Q: What is the target?

A: A Tudor domain-containing protein from the fish group Clupeocephala, possibly just one domain of it. The site spans several strands, their neighbouring loops and a bit of helix, mixing hydrophobic and charged side chains.

Q: Here is the target sequence: MSLSSTVASKAEGHHHHHHHHHHHHHQHVARSEDGRLFYDNKWYSRGQAICITRKEEYPISAIITAINHDEVWFKRLDGSKSKLYISQLQKGKYIINHS

And here is the starting nanobody, numbered sequentially rather than by an antibody scheme: DVQLVESGGGVVQPGGSLRLSCVASGYTFGIGGTGWYRQAPGKEREKVAHINSRGSITYADSAKGRFTISRDESKNTVYLQMNSLRPEDTAAYYCRAYGDYDFEDYWGQGTLVTVSS

The two are predicted to dock like this:
């Protein structure tokens, strides 16, 4: 049988306990509003060029094609379509930037 | 329908060797990053070795010099050659692949490695 088991992780980091203020929480927030993505204090819209990165992986260049409630869709340089769940940005697993 | 199936685990004495295999279906190794992770009882899952989409390899400090990750594209298989095994290497070993369509992680079910005398 499979060996999977759920490891209860301590969600947030530990010694990052800064001032618990409303203004600080949006620095880690990724959300969609009116077809746009707010992420890391920047807005992203359809048609914009982005660079997608994660730990130990080659960066991906793409153009945003759509943003909905929970997904960002984009087209890569080879023409292929892909999507990124906004939760992946919220978790810090993937990072995007304007390119 | 990505499936990753690990094999090659077992019980081995200290100083022994094992070769783990991970065969993929619904995924082609090389289109994204691939790696081996392990989880010992009571511990968090940790990276052992990783090959990124461009072929660059990294190892955890605990694996350097003893373990070798490799990829055979003709068999759509990723390997972990483990030499000079120690009791501390006892863990479940998992194959991980990065999806390039949805950017989700895919994991195998794991294969047990027990190093004991």
């Amino acid at each position: 049988m499979s060996l999977s088991s759920t490891v209860a992780s301590k969600a947030e980091g530990h010694h990052h306990h800064h001032h618990h203020h409303h203004h600080h929480h949006h620095q880690h927030v990724a959300r969609s509003e009116d077809g746009r993505l707010f992420y890391d204090n920047k807005w992203y819209s359809r048609g914009q060029a982005i660079c997608i990165t994660r730990k130990e992986e080659y960066p991906i260049s793409a153009i945003i094609t759509a943003i909905n409630h929970d997904e960002v869709w984009f087209k890569r340089l080879d023409g292929s379509k892909s999507k990124l769940y906004i939760s992946q940005l919220q978790k810090g697993k993937y990072i995007i930037n304007h390119s | 329908d990505v499936q990753l199936v690990e094999s090659g685990g077992g019980v081995v004495q200290p100083g022994g060797s094992l070769r783990l295999s991970c065969v993929a279906s619904g995924y082609t190794f090389g289109i994204g990053g691939t790696g081996w992770y392990r989880q010992a009882p009571g511990k968090e899952r940790e990276k052992v070795a990783h090959i990124n989409s461009r072929g660059s390899i990294t190892y955890a400090d605990s694996a350097k010099g003893r373990f070798t990750i490799s990829r055979d594209e003709s068999k759509n298989t990723v390997y972990l050659q483990m030499n000079s095994l120690r009791p501390e290497d006892t863990a479940a070993y998992y194959c991980r692949a990065y999806g390039d369509y949805d950017f989700e992680d895919y994991w195998g079910q794991g294969t047990l490695v027990t190093v004991s005398s």

How should I take your answers?

A: Every structure and outcome here is a computed prediction, untested by experiment. Each round is compared with the parent, the best design up to that point.

Q: Suppose the binder gets D100→Y and Y101→F, both in CDR3. What happens to binding?

A: It is predicted to improve, so this becomes the parent. D100 forms a salt bridge with target R76. Tyrosine instead packs against R76 and hydrogen bonds to its backbone and to target D78, keeping the backbone bond to S82. F101 retains the backbone pairing with target K83 but loses contact with W73. Neither mutation can take the credit alone.

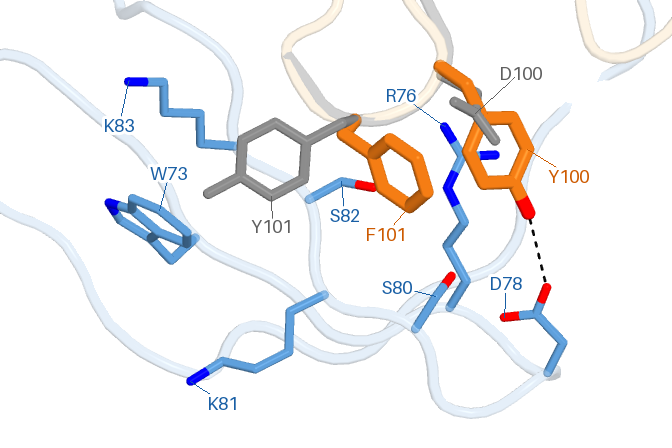
D100→Y and Y101→F near target W73, R76, D78 and K83, with old side chains gray, new ones orange and target residues blue. In every panel, a dashed line is a polar contact in that particular model; the text goes by what most predictions agree on, which may be fewer bonds.

Q: Is R54→Y in CDR2, together with D102→N in CDR3, enhancing, neutral or detrimental?

A: Strongly detrimental, the model says. The new residues still rest against target Y58 and K83, respectively. Binder N52 gains a hydrogen bond to the backbone of target E56, while binder E104 loses one to target Q88. Removing two charges may matter, but the contacts don't explain so large a drop.

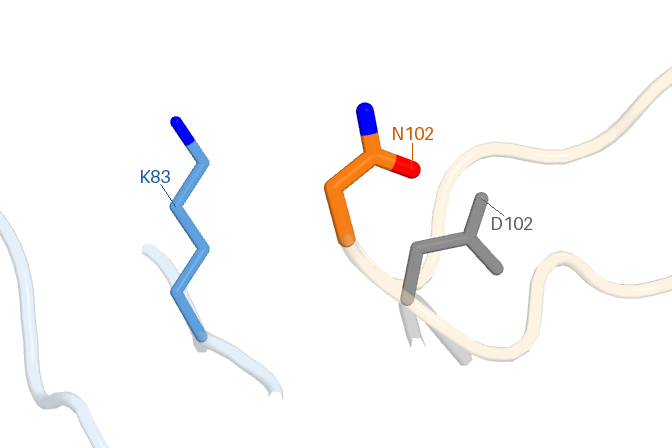
D102→N beside target K83.

Q: Which binds more strongly, the parent or G33→N in CDR1?

A: The parent, by a wide predicted margin. G33 only grazes target E57, and with asparagine the model cannot place the binder reliably. There may be little room for a side chain here.

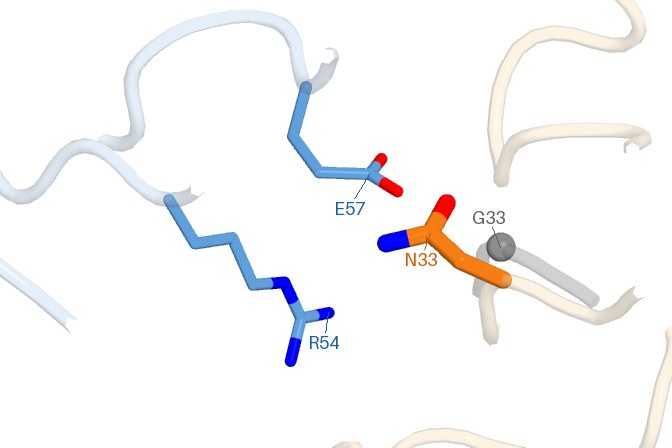
G33→N with target R54 and E57.

Q: What would you anticipate from Y100→R?

A: A steep decline in predicted binding, with no trustworthy pose. Arginine would replace tyrosine's packing and hydrogen bonding with a positive charge beside target R76, which plausibly repels it.

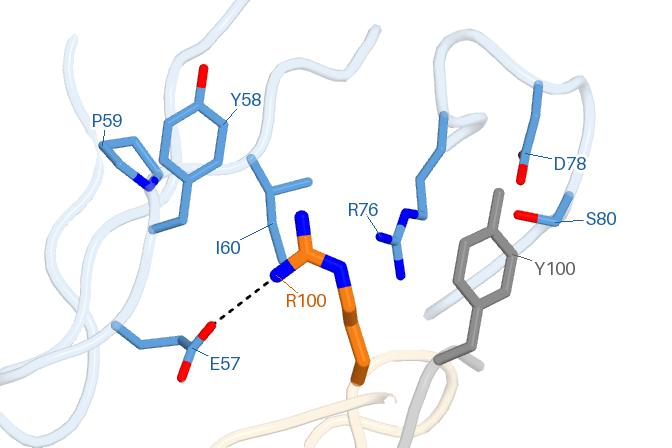
Y100→R with target residues including Y58, R76, D78 and S80.

Q: I only want mutations that improve binding. Does Y100→E qualify?

A: It doesn't; predicted binding goes down. Glutamate keeps the backbone bonds to target R76 and S82 and forms a salt bridge with R76, but gives up the ring packing and the bond to D78. Charge pairing seems a poor trade, even though binder F101 picks up target W73 and binder F103 bonds to the target's Y94.

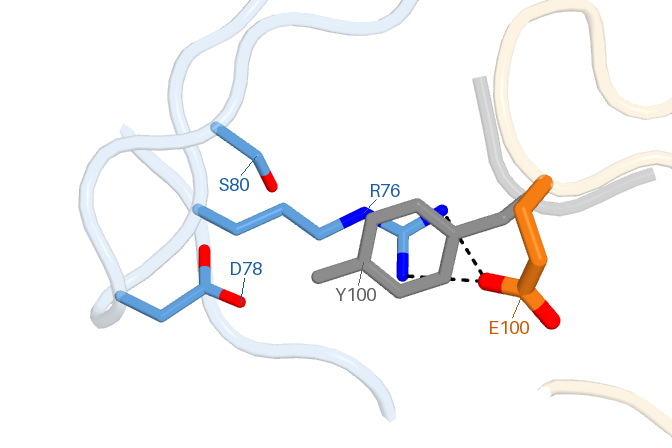
Y100→E with target R76, D78 and S80.

Q: Suppose F103→L goes into CDR3. What then?

A: Binding would likely improve, and this is the new parent. F103 sits in a hydrophobic patch formed by target I52, I60, F74, L84 and Y94, and also touches R76. Leucine lets go of I52 and R76 but keeps the rest, along with a backbone bond to target Q88. The smaller side chain may fit more comfortably.

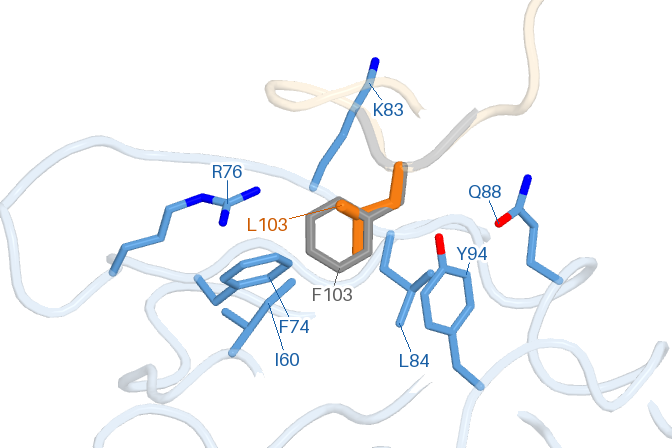
F103→L among target I60, F74, L84 and Y94.

Q: How would you classify L103→M?

A: Neutral in the prediction, so leucine stays. Methionine still packs against target F74, L84 and Y94. It loses I60 and adds a backbone bond to Y94, while binder E104 loses its bond to target Q88. The patch appears to accept either aliphatic side chain.

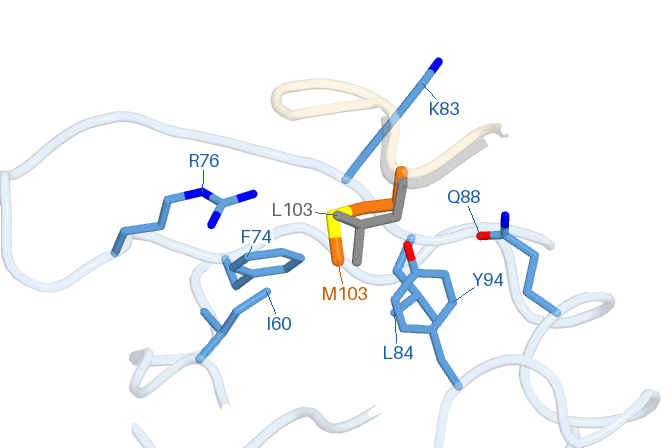
L103→M among target I60, F74, L84 and Y94.

Q: How does Y100→F rank against the parent?

A: The parent is predicted to bind far more strongly. In it, Y100 hydrogen bonds to target D78 and S80. Without the hydroxyl, the binder adopts a different pose, with F100 against target I52, T53, R54, E57, I60 and Y94. The hydroxyl probably helps hold the ring beside R76.

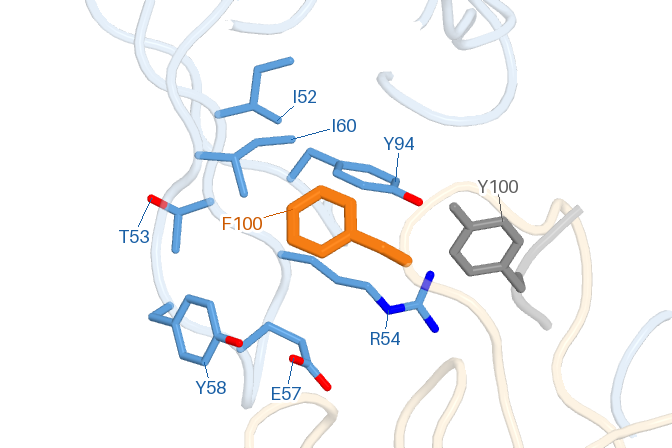
Y100→F with target I52, R54, I60 and Y94, the old binder laid onto the new pose.

Q: What do you expect from G33→S?

A: A decline in modelled binding. Serine gains a hydrogen bond to target E57, but binder N52 loses its packing on that residue and binder S53 its hydrogen bonds to it. Even a small side chain seems to disturb its neighbours.

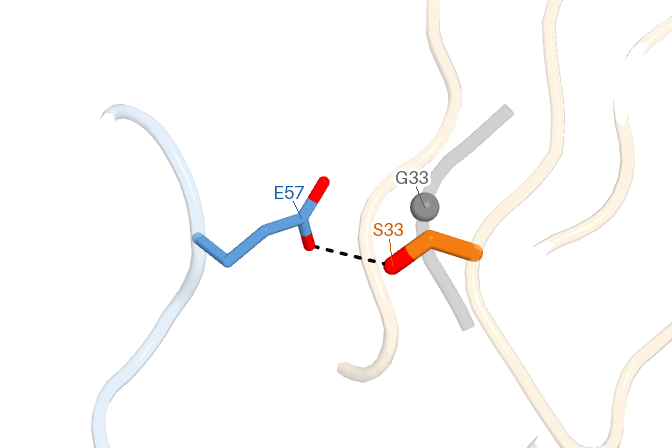
G33→S beside target E57.

Q: Does R54→K with Y100→Q earn a place in the binder?

A: It doesn't; predicted binding falls sharply. In the parent, binder R54 lies against target Y58 and Y100 against target R76, but the variant has no dependable pose. Losing the tyrosine is a plausible cause, though the two effects cannot be separated.

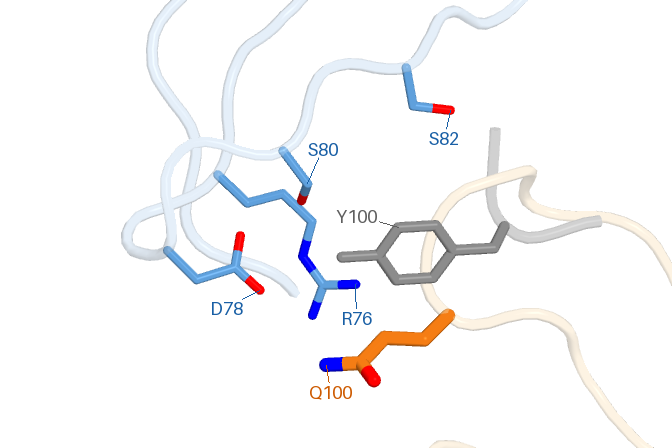
Y100→Q with target R76, D78, S80 and S82.

Q: Suppose we introduce Y100→K instead. What happens?

A: Binding would probably weaken greatly, and the model settles on no clear pose. Lysine lacks both ring and hydroxyl and, like arginine, would bring positive charge toward target R76.

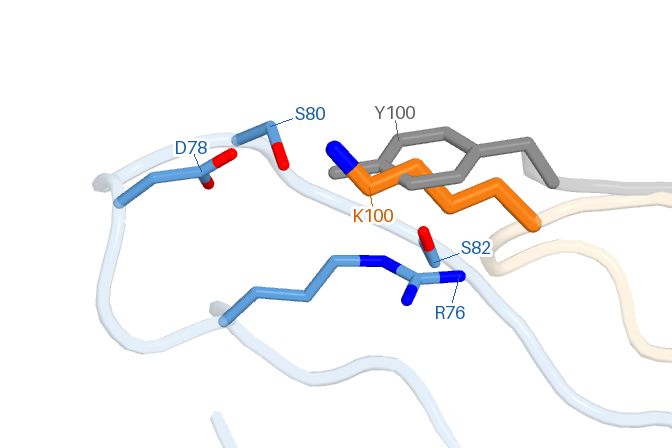
Y100→K with target R76, D78, S80 and S82, the variant laid onto the earlier design's pose.

Q: Is G33→D enhancing, neutral or detrimental?

A: Very detrimental by prediction, leaving the binder's placement uncertain. Aspartate would put a negative charge next to target E57. Since neutral asparagine fares badly too, crowding is the likelier shared cause.

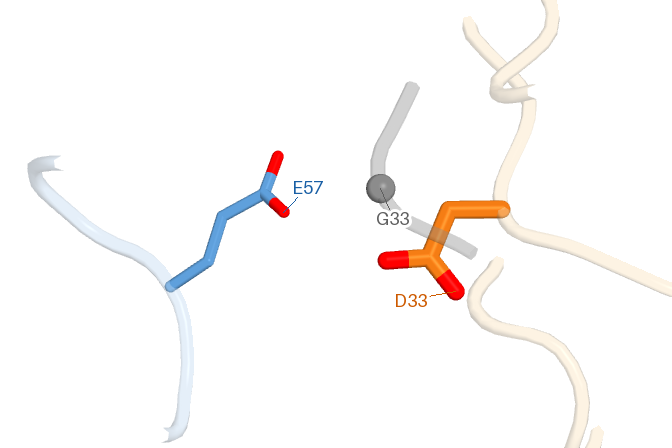
G33→D beside target E57.

Q: Which is stronger, Y100→I or the parent?

A: The parent appears much stronger. Of tyrosine's contacts, isoleucine keeps only the backbone bond to target S82. The pose shifts, and binder L103 loses target I60. Hydrophobic bulk alone does not seem to serve this polar spot.

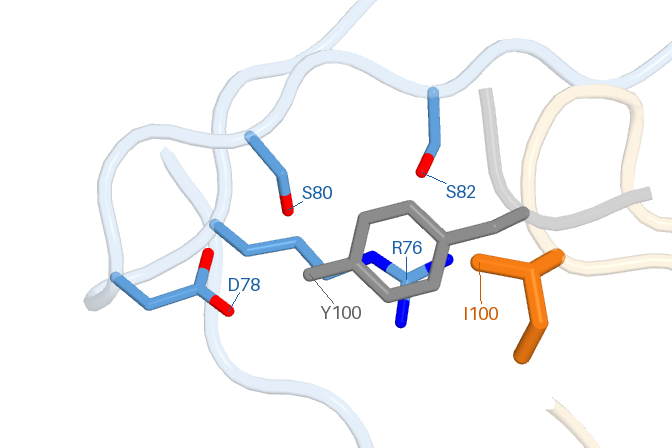
Y100→I with target R76, D78, S80 and S82.

Q: What would you anticipate from Y100→D, restoring the starting residue?

A: A large predicted decline, with no reliable pose. Aspartate pairs with target R76 in the starting design, but alongside F101 and L103 it apparently cannot replace tyrosine's packing and hydrogen bonds. This reversal supports the value of Y100 itself in the present parent.

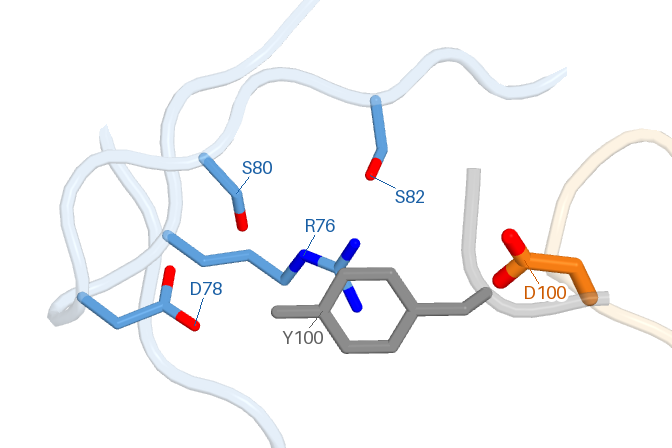
Y100→D with target R76, D78, S80 and S82.

Q: Does Y98→L in CDR3 qualify as an improvement?

A: It qualifies; predicted binding goes up, making this the parent. Y98 packs against target R54 and E57, and leucine against E57 alone. Binder H50 now touches target E56 and binder R96 forms a salt bridge with E57, while binder N52 and S53 lose their hold on it. The smaller residue may let this acidic loop settle against better partners.

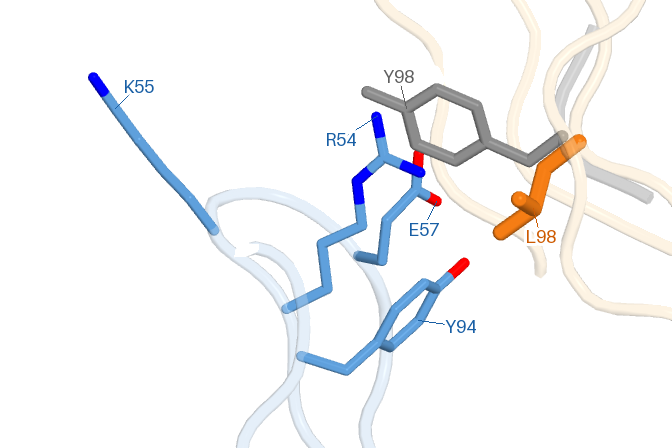
Y98→L with target R54, K55, E57 and Y94.

Q: Suppose Y100→R is introduced into this parent. What happens?

A: Binding is expected to weaken greatly, as before. Arginine loses tyrosine's contacts, hydrogen bonds to target Y58 and sits near the like charge of target R76. The pose shifts: target E57 trades binder H50 and R96 for G33 and S53, and binder R54 loses its bond to target Y58.

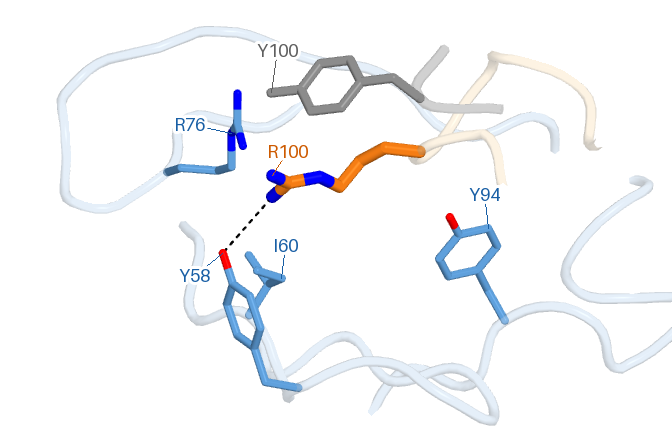
Y100→R with target Y58, I60, R76 and Y94, the old binder laid onto the new pose.

Q: Which design is best overall?

A: The one carrying Y98→L, D100→Y, Y101→F and F103→L. It is predicted to bind far better than the start, with a confidently modelled interface.

Its sequence is: DVQLVESGGGVVQPGGSLRLSCVASGYTFGIGGTGWYRQAPGKEREKVAHINSRGSITYADSAKGRFTISRDESKNTVYLQMNSLRPEDTAAYYCRALGYFDLEDYWGQGTLVTVSS

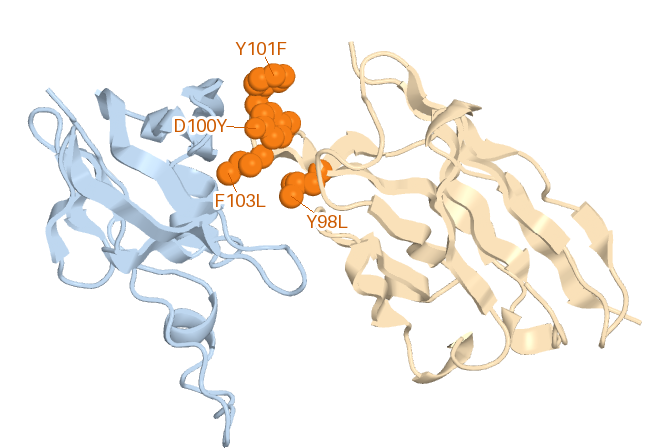
The final complex, with the target pale blue, the binder pale orange and the side chains that differ from the start as orange spheres.

Q: So what does this target want from a binder?

A: The predictions favor an interface carried mainly by CDR3. Binder position 100 needs tyrosine, to pack against target R76 and hydrogen bond to D78 and S80. Position 103 suits leucine or methionine in the hydrophobic patch around target F74, L84 and Y94, and position 98 prefers leucine to tyrosine. F101 pairs with target K83 through its backbone.

Around these, the best model has complementary charges: binder K47 with target E56, binder R96 with target E57, and binder D105 with target R54 and K93. Binder H50 and E104 add hydrogen bonds to target E57 and Q88, respectively. None of these positions is mutated here, so their worth is inferred.

The predictions argue against replacing Y100, even with phenylalanine or an acid, against adding a side chain at G33, and against combining R54→Y with D102→N.